# Building a binder around a tyrosine on a PaaI thioesterase

A tyrosine sits on a helix of this PaaI family thioesterase, from an unclassified Streptomyces, close to an open strand edge. The starting design, a 78-residue minibinder, reached both. Every structure and binding outcome here was computed, not measured.

Target: MTQQHGCFHAGATGAVADSAGGYAAFTLFPEGTSVLTVEYRINPLAPAVGEHLEAVGTVLRSGRTLTVCQLEVFGVQGGERTLVANGQQTLICINRPDH

Starting binder: SLYKVTIIIFDQGEDGEIELLKIIFEDEDGEKIELEFNFDGSDLDEEILRTLERIEKERSEQNKLLDRLIRAFESLLQ

Structure prediction before any mutation:
């Protein structure tokens, strides 16, 4: 019942979108590097409802230092995908973790 | 090279924690690696690597995307 008619947490929506974009960008960087999100934005567009959520991160542009990803979140109900959030994420490549 | 990642959430617990998810890694050639696992709140990066390694052990043939993903996540976690 809940999964078919429930609403997913806003936190879950943002977290999976951030992860999808991060993973898409992360594998473009050389070994021994790490990624740091410089900026991201998620725009809620509709209630996050459905049998499941799909968060899609797609690389729009990858330069030597910066990568920009498109973020999209869909609620899927009865085989129909509805865009419930979108945004963008900018990541920077750094040589070692967090300093 | 990897181009698109899709993360699918099927179940949430009472506190909105992700309990079942699927991740699809897709490269430029259209090759995909799909992972599915129950997430228990531990480090997602570690869960992904562990799952990729399990898939590698179960396969009889090499897969370039799988090998690249394993190397990338190993580097991330070191």

The binder's first strand paired with target L53, A55 and G57. Its L44, D45, I48 and F73 gathered around that tyrosine, Y23, while its second helix crossed target F26 and T27. Each candidate was made from the working design, the best so far, and compared with it.

## The paired strand and the second helix

The first candidate was I9A/A72L. Binder I9 had touched target F8 and V16, and A72 had touched F26. The model predicted improved binding, and this became the working design. A9 gave up those side-chain contacts but kept the backbone hydrogen bond to target L53, while L72 spanned F26, T27 and E31. Leucine plausibly covered more of that surface, though neither substitution was tested alone.

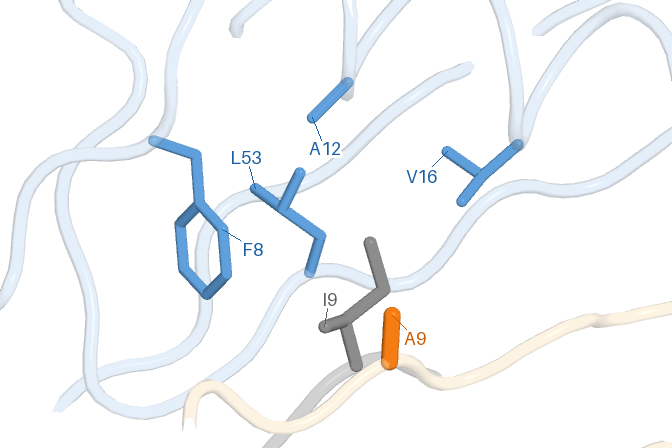
I9A, with the old side chain in gray, the new one in orange, and target F8, A12, V16 and L53 in blue. Only one of the repeated predictions is pictured each time, with dashes for its possible hydrogen bonds; the text goes by what most predictions agree on, which may be fewer bonds.

In L2T/L76I, binder L2 had rested against target V59, and L76 against F26 and S34. The predicted verdict was steady binding. T2 still met V59 and I76 kept only F26, suggesting that the S34 contact was dispensable.

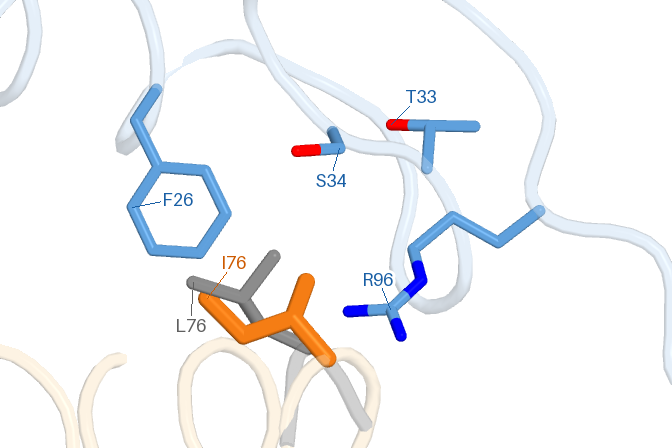
L76I beside target F26, T33, S34 and R96.

## Side chains along the binding face

Y3L replaced a binder tyrosine that lay against target T27 and L28. Engineered into the working design, it was predicted to preserve binding. L3 kept T27 and the backbone hydrogen bond to V59, so the ring appeared unnecessary.

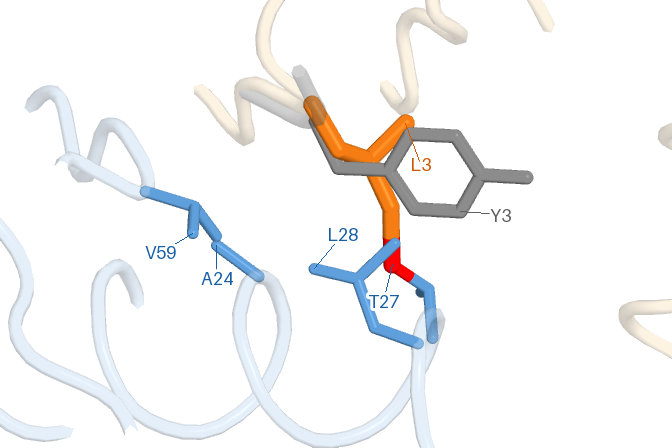
Y3L with target A24, T27, L28 and V59.

Binder L44, on the first helix, leaned on target Y23. Given L44I, the candidate was expected to equal the working design. I44 only grazed the ring, but binder I7 now reached it, perhaps compensating.

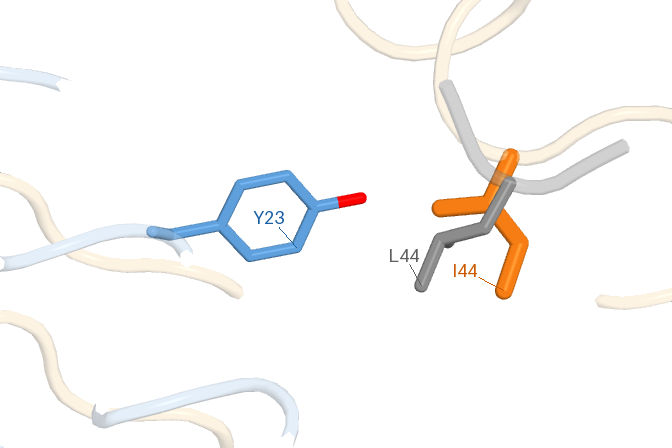
L44I next to target Y23.

F10W enlarged a binder ring that touched target H52. This candidate would presumably bind on par with the working design. Tryptophan met the same histidine and found no further partner for its extra surface.

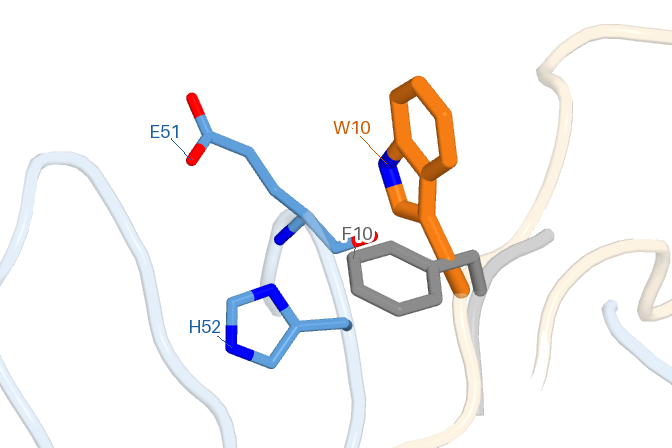
F10W beside target E51 and H52.

## The N-terminal loop

Y3A removed the binder ring lying against target T27 and L28. Predicted binding went up, and the substitution was kept. A3 touched L28 and V59 and retained the backbone bond to V59. Since leucine had made no difference, the gain probably came from a much smaller side chain letting the loop settle against the target strand.

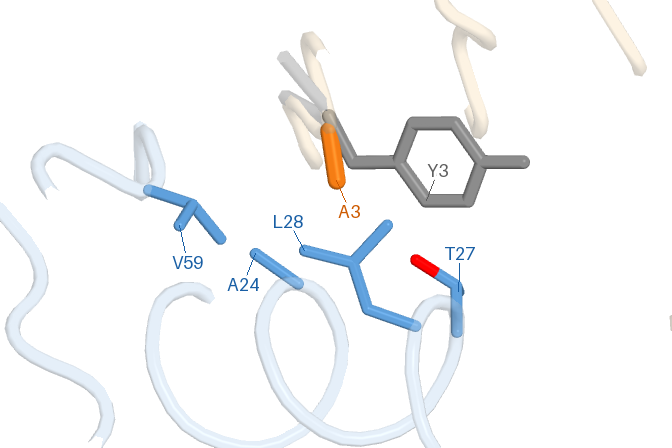
Y3A with target A24, T27, L28 and V59.

Next came L2R, at a binder leucine that now only brushed target T58. The model predicted improved binding, and R2 joined the working design. It lay along T58 and L60 and hydrogen-bonded to the L60 backbone. Elsewhere, binder I7 regained target V16 and binder E28 met target L28. A long side chain with a polar tip seemed to suit this end of the strand.

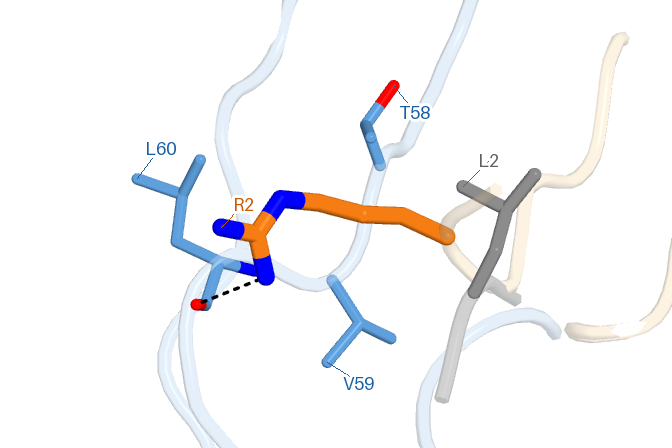
L2R against target T58, V59 and L60.

## The loop after the first strand

E14I replaced a binder glutamate in glancing contact with target Q4. The computed verdict was unchanged binding. I14 found no lasting partner, suggesting that the original contact mattered little.

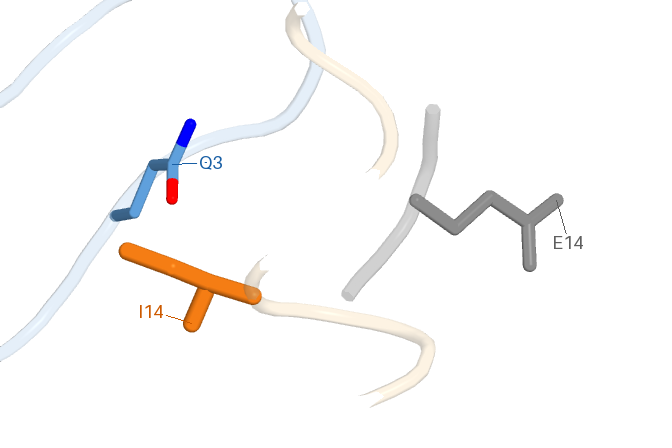
E14I near target Q3, with the old binder overlaid on the new pose.

E14L swapped that same glutamate, at the fringe of target Q4, for leucine. It was predicted to leave binding intact. L14 also made no stable contact, and a hydrophobic group offers little without a surface to cover.

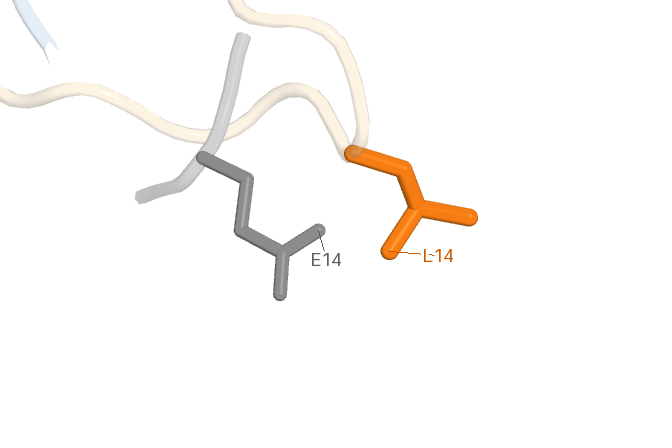
E14L with the old binder overlaid on the new pose and no target residue close enough to draw.

## Around target T27 and Y23

In A3M/R68F, binder A3 had nestled against target L28 and V59, and R68 had hydrogen-bonded to the backbone of T27 and F29. The candidate was expected to fall far short of the working design. M3 and F68 each touched only T27, and position 3 lost its backbone bond to V59. Methionine may have displaced the loop, and phenylalanine cannot replace arginine's hydrogen bonds. Either could have been responsible.

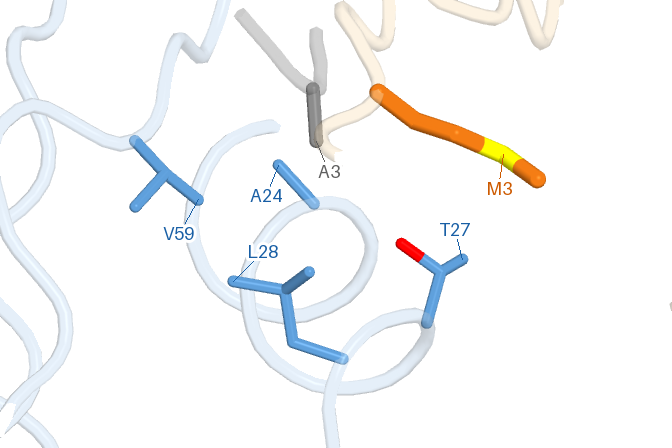
A3M with target A24, T27, L28 and V59.

L44M altered the binder leucine resting on target Y23. The candidate would presumably bind about as well as the working design. M44 kept the contact, and with isoleucine also tolerated, the exact hydrophobic shape seemed unimportant.

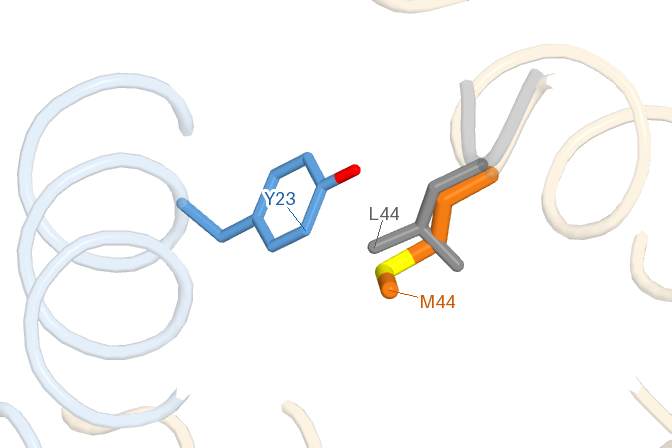
L44M next to target Y23.

## The rim of the interface

R2K changed the binder arginine that touched target T58 and L60 and bonded to the L60 backbone. Predicted binding stayed flat. K2 retained only T58, so the L60 hydrogen bond was unlikely to explain arginine's earlier gain by itself. Length or positive charge, which both residues share, may have mattered more.

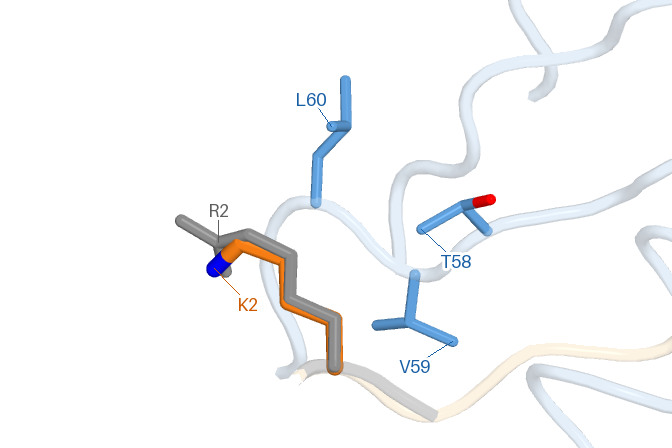
R2K against target T58, V59 and L60.

In F25L/L72I, binder F25, on the second strand, had touched target T27, and L72 had spanned F26, T27 and E31. The model predicted severely impaired binding. L25 only skimmed T27, I72 kept T27 alone, and binder F73 lost target F26. Isoleucine branches close to the backbone and may have seated the helix poorly, though losing the F25 ring could also have hurt.

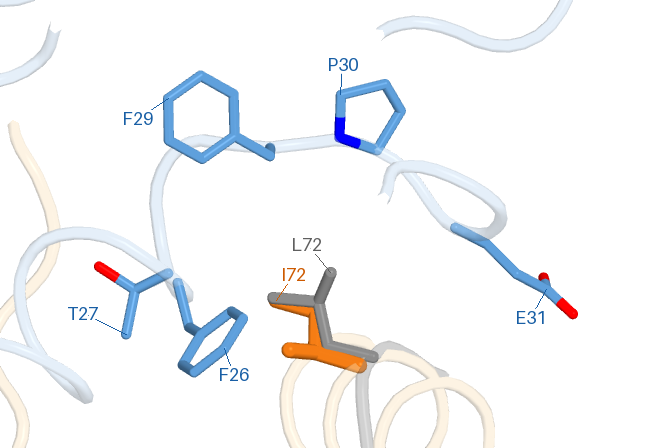
L72I with target F26, T27, F29, P30 and E31.

D11S/L77T changed binder D11, which touched target Q3, and L77, which grazed R96. The predicted verdict was little change. S11 met target F8 instead and T77 still grazed R96, consistent with two undemanding edge positions.

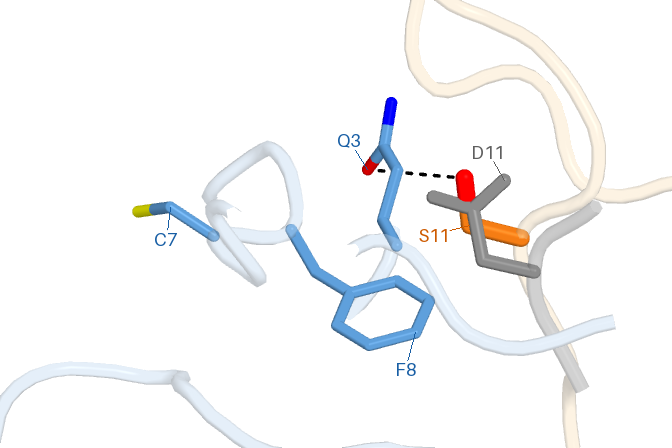
D11S near target Q3, C7 and F8.

## Strand and helix contacts

R2Y/A9Y replaced binder R2, on target T58 and L60, and A9, whose only contact was its backbone bond to L53. Together they were predicted to loosen binding sharply. Y2 left both partners and just brushed target L28, while Y9 kept the backbone bond and reached V16. Binder A3 also lost target V59. A displaced N-terminal loop was one possible cause, and crowding at position 9 another.

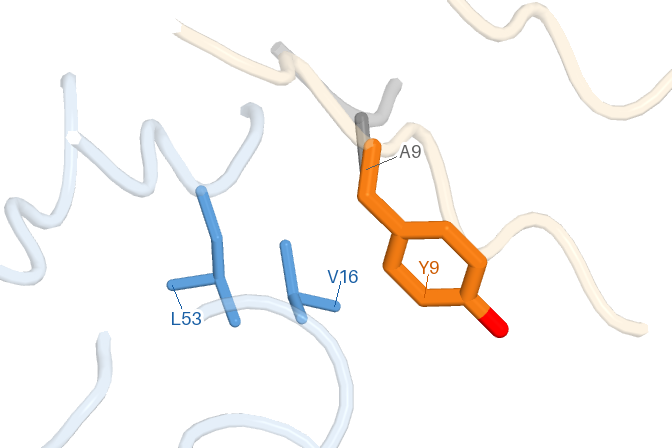
A9Y beside target V16 and L53.

In K4R/E14G, binder K4 had lain against target V56 and E14 had grazed Q4. The candidate was expected to match the working design. R4 kept V56 and added a hydrogen bond to T58, while G14 skimmed target G6. Binder I7 lost V16, possibly offsetting the new bond.

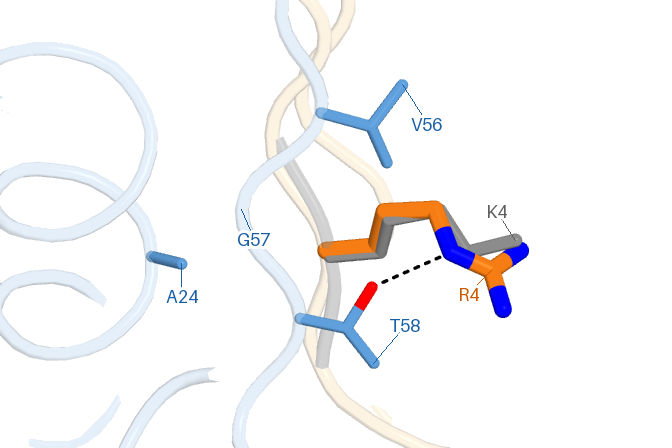
K4R with target A24, V56, G57 and T58.

D11E/L72Y altered binder D11, beside target Q3, and L72, across F26, T27 and E31. This candidate would presumably bind far more weakly than the working design. E11 moved to target F8, Y72 kept only F26, and binder F73 again lost F26. Serine had made the same move at position 11 without apparent cost, which pointed toward an oversized tyrosine at 72 without proving it.

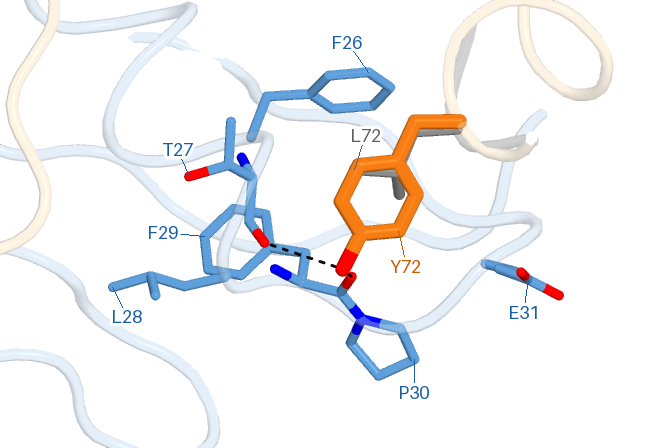
L72Y with target F26 through E31.

K4R/S75A changed binder K4, on target V56, and S75, whose side chain bonded to the G32 backbone. Predicted binding was level. R4 again bonded to T58, while A75 lost G32 but kept its backbone bond to R96. Exposed hydrogen bonds compete with water, which may be why the exchange counted for little.

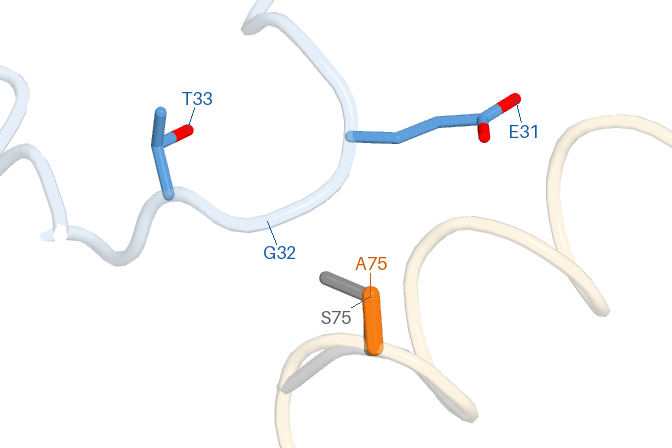
S75A near target E31, G32 and T33.

I8Y replaced a binder isoleucine lying across target H52 and E54. The model predicted essentially unaltered binding. Y8 touched only E54, suggesting that this position was tolerant of side-chain shape.

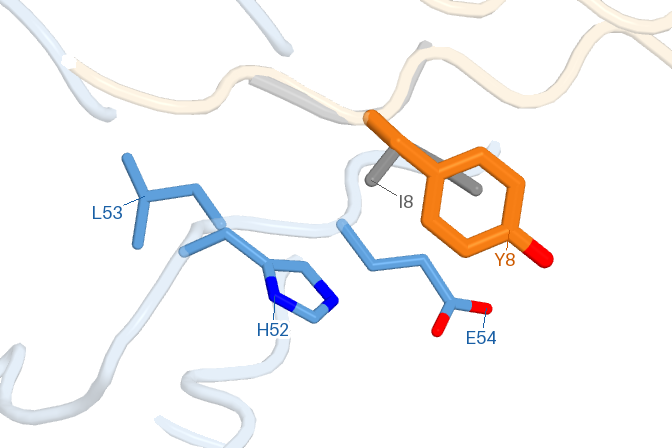
I8Y beside target H52, L53 and E54.

## The whole interface

The best design carried L2R/Y3A/I9A/A72L. It was predicted to bind far better than the starting design, with a confidently modelled interface.

Final binder: SRAKVTIIAFDQGEDGEIELLKIIFEDEDGEKIELEFNFDGSDLDEEILRTLERIEKERSEQNKLLDRLIRLFESLLQ

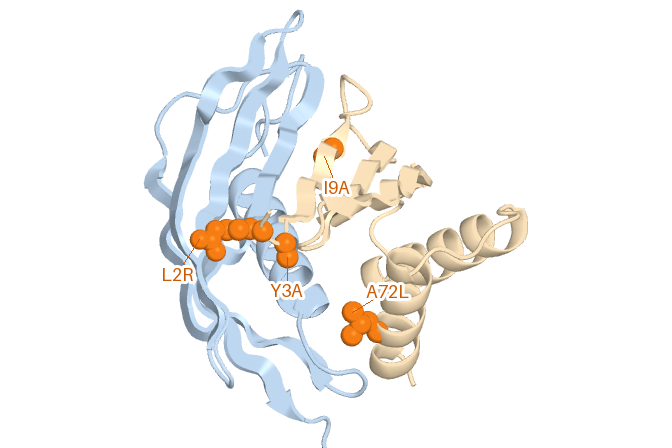
The final complex, with the target in pale blue, the binder in pale orange and the side chains that differ from the start as orange spheres.

The predictions favored a binder whose positions 3, 5, 7 and 9 pair through the backbone with target V59, G57, A55 and L53. Binder V5 and I7 supplied hydrophobic contact with the target helix, while L44, I48, F73 and a hydrogen bond from D45 surrounded Y23. Of those residues only L44 was varied, and it accepted similar hydrophobic side chains.

The clearest predicted preferences were alanine at binder position 3 and arginine or lysine at 2. Evidence from paired substitutions also favored leucine at 72 over target F26 and T27, alanine at 9, phenylalanine at 25, and arginine at 68 to bond with the target backbone.

The combinations to avoid, by these predictions, were A3M/R68F, F25L/L72I, R2Y/A9Y and D11E/L72Y, all of which disturbed the N-terminal loop or the second helix's fit near F26 and T27. Larger rings at 8 or 10 and hydrophobic residues at 14 brought no predicted benefit.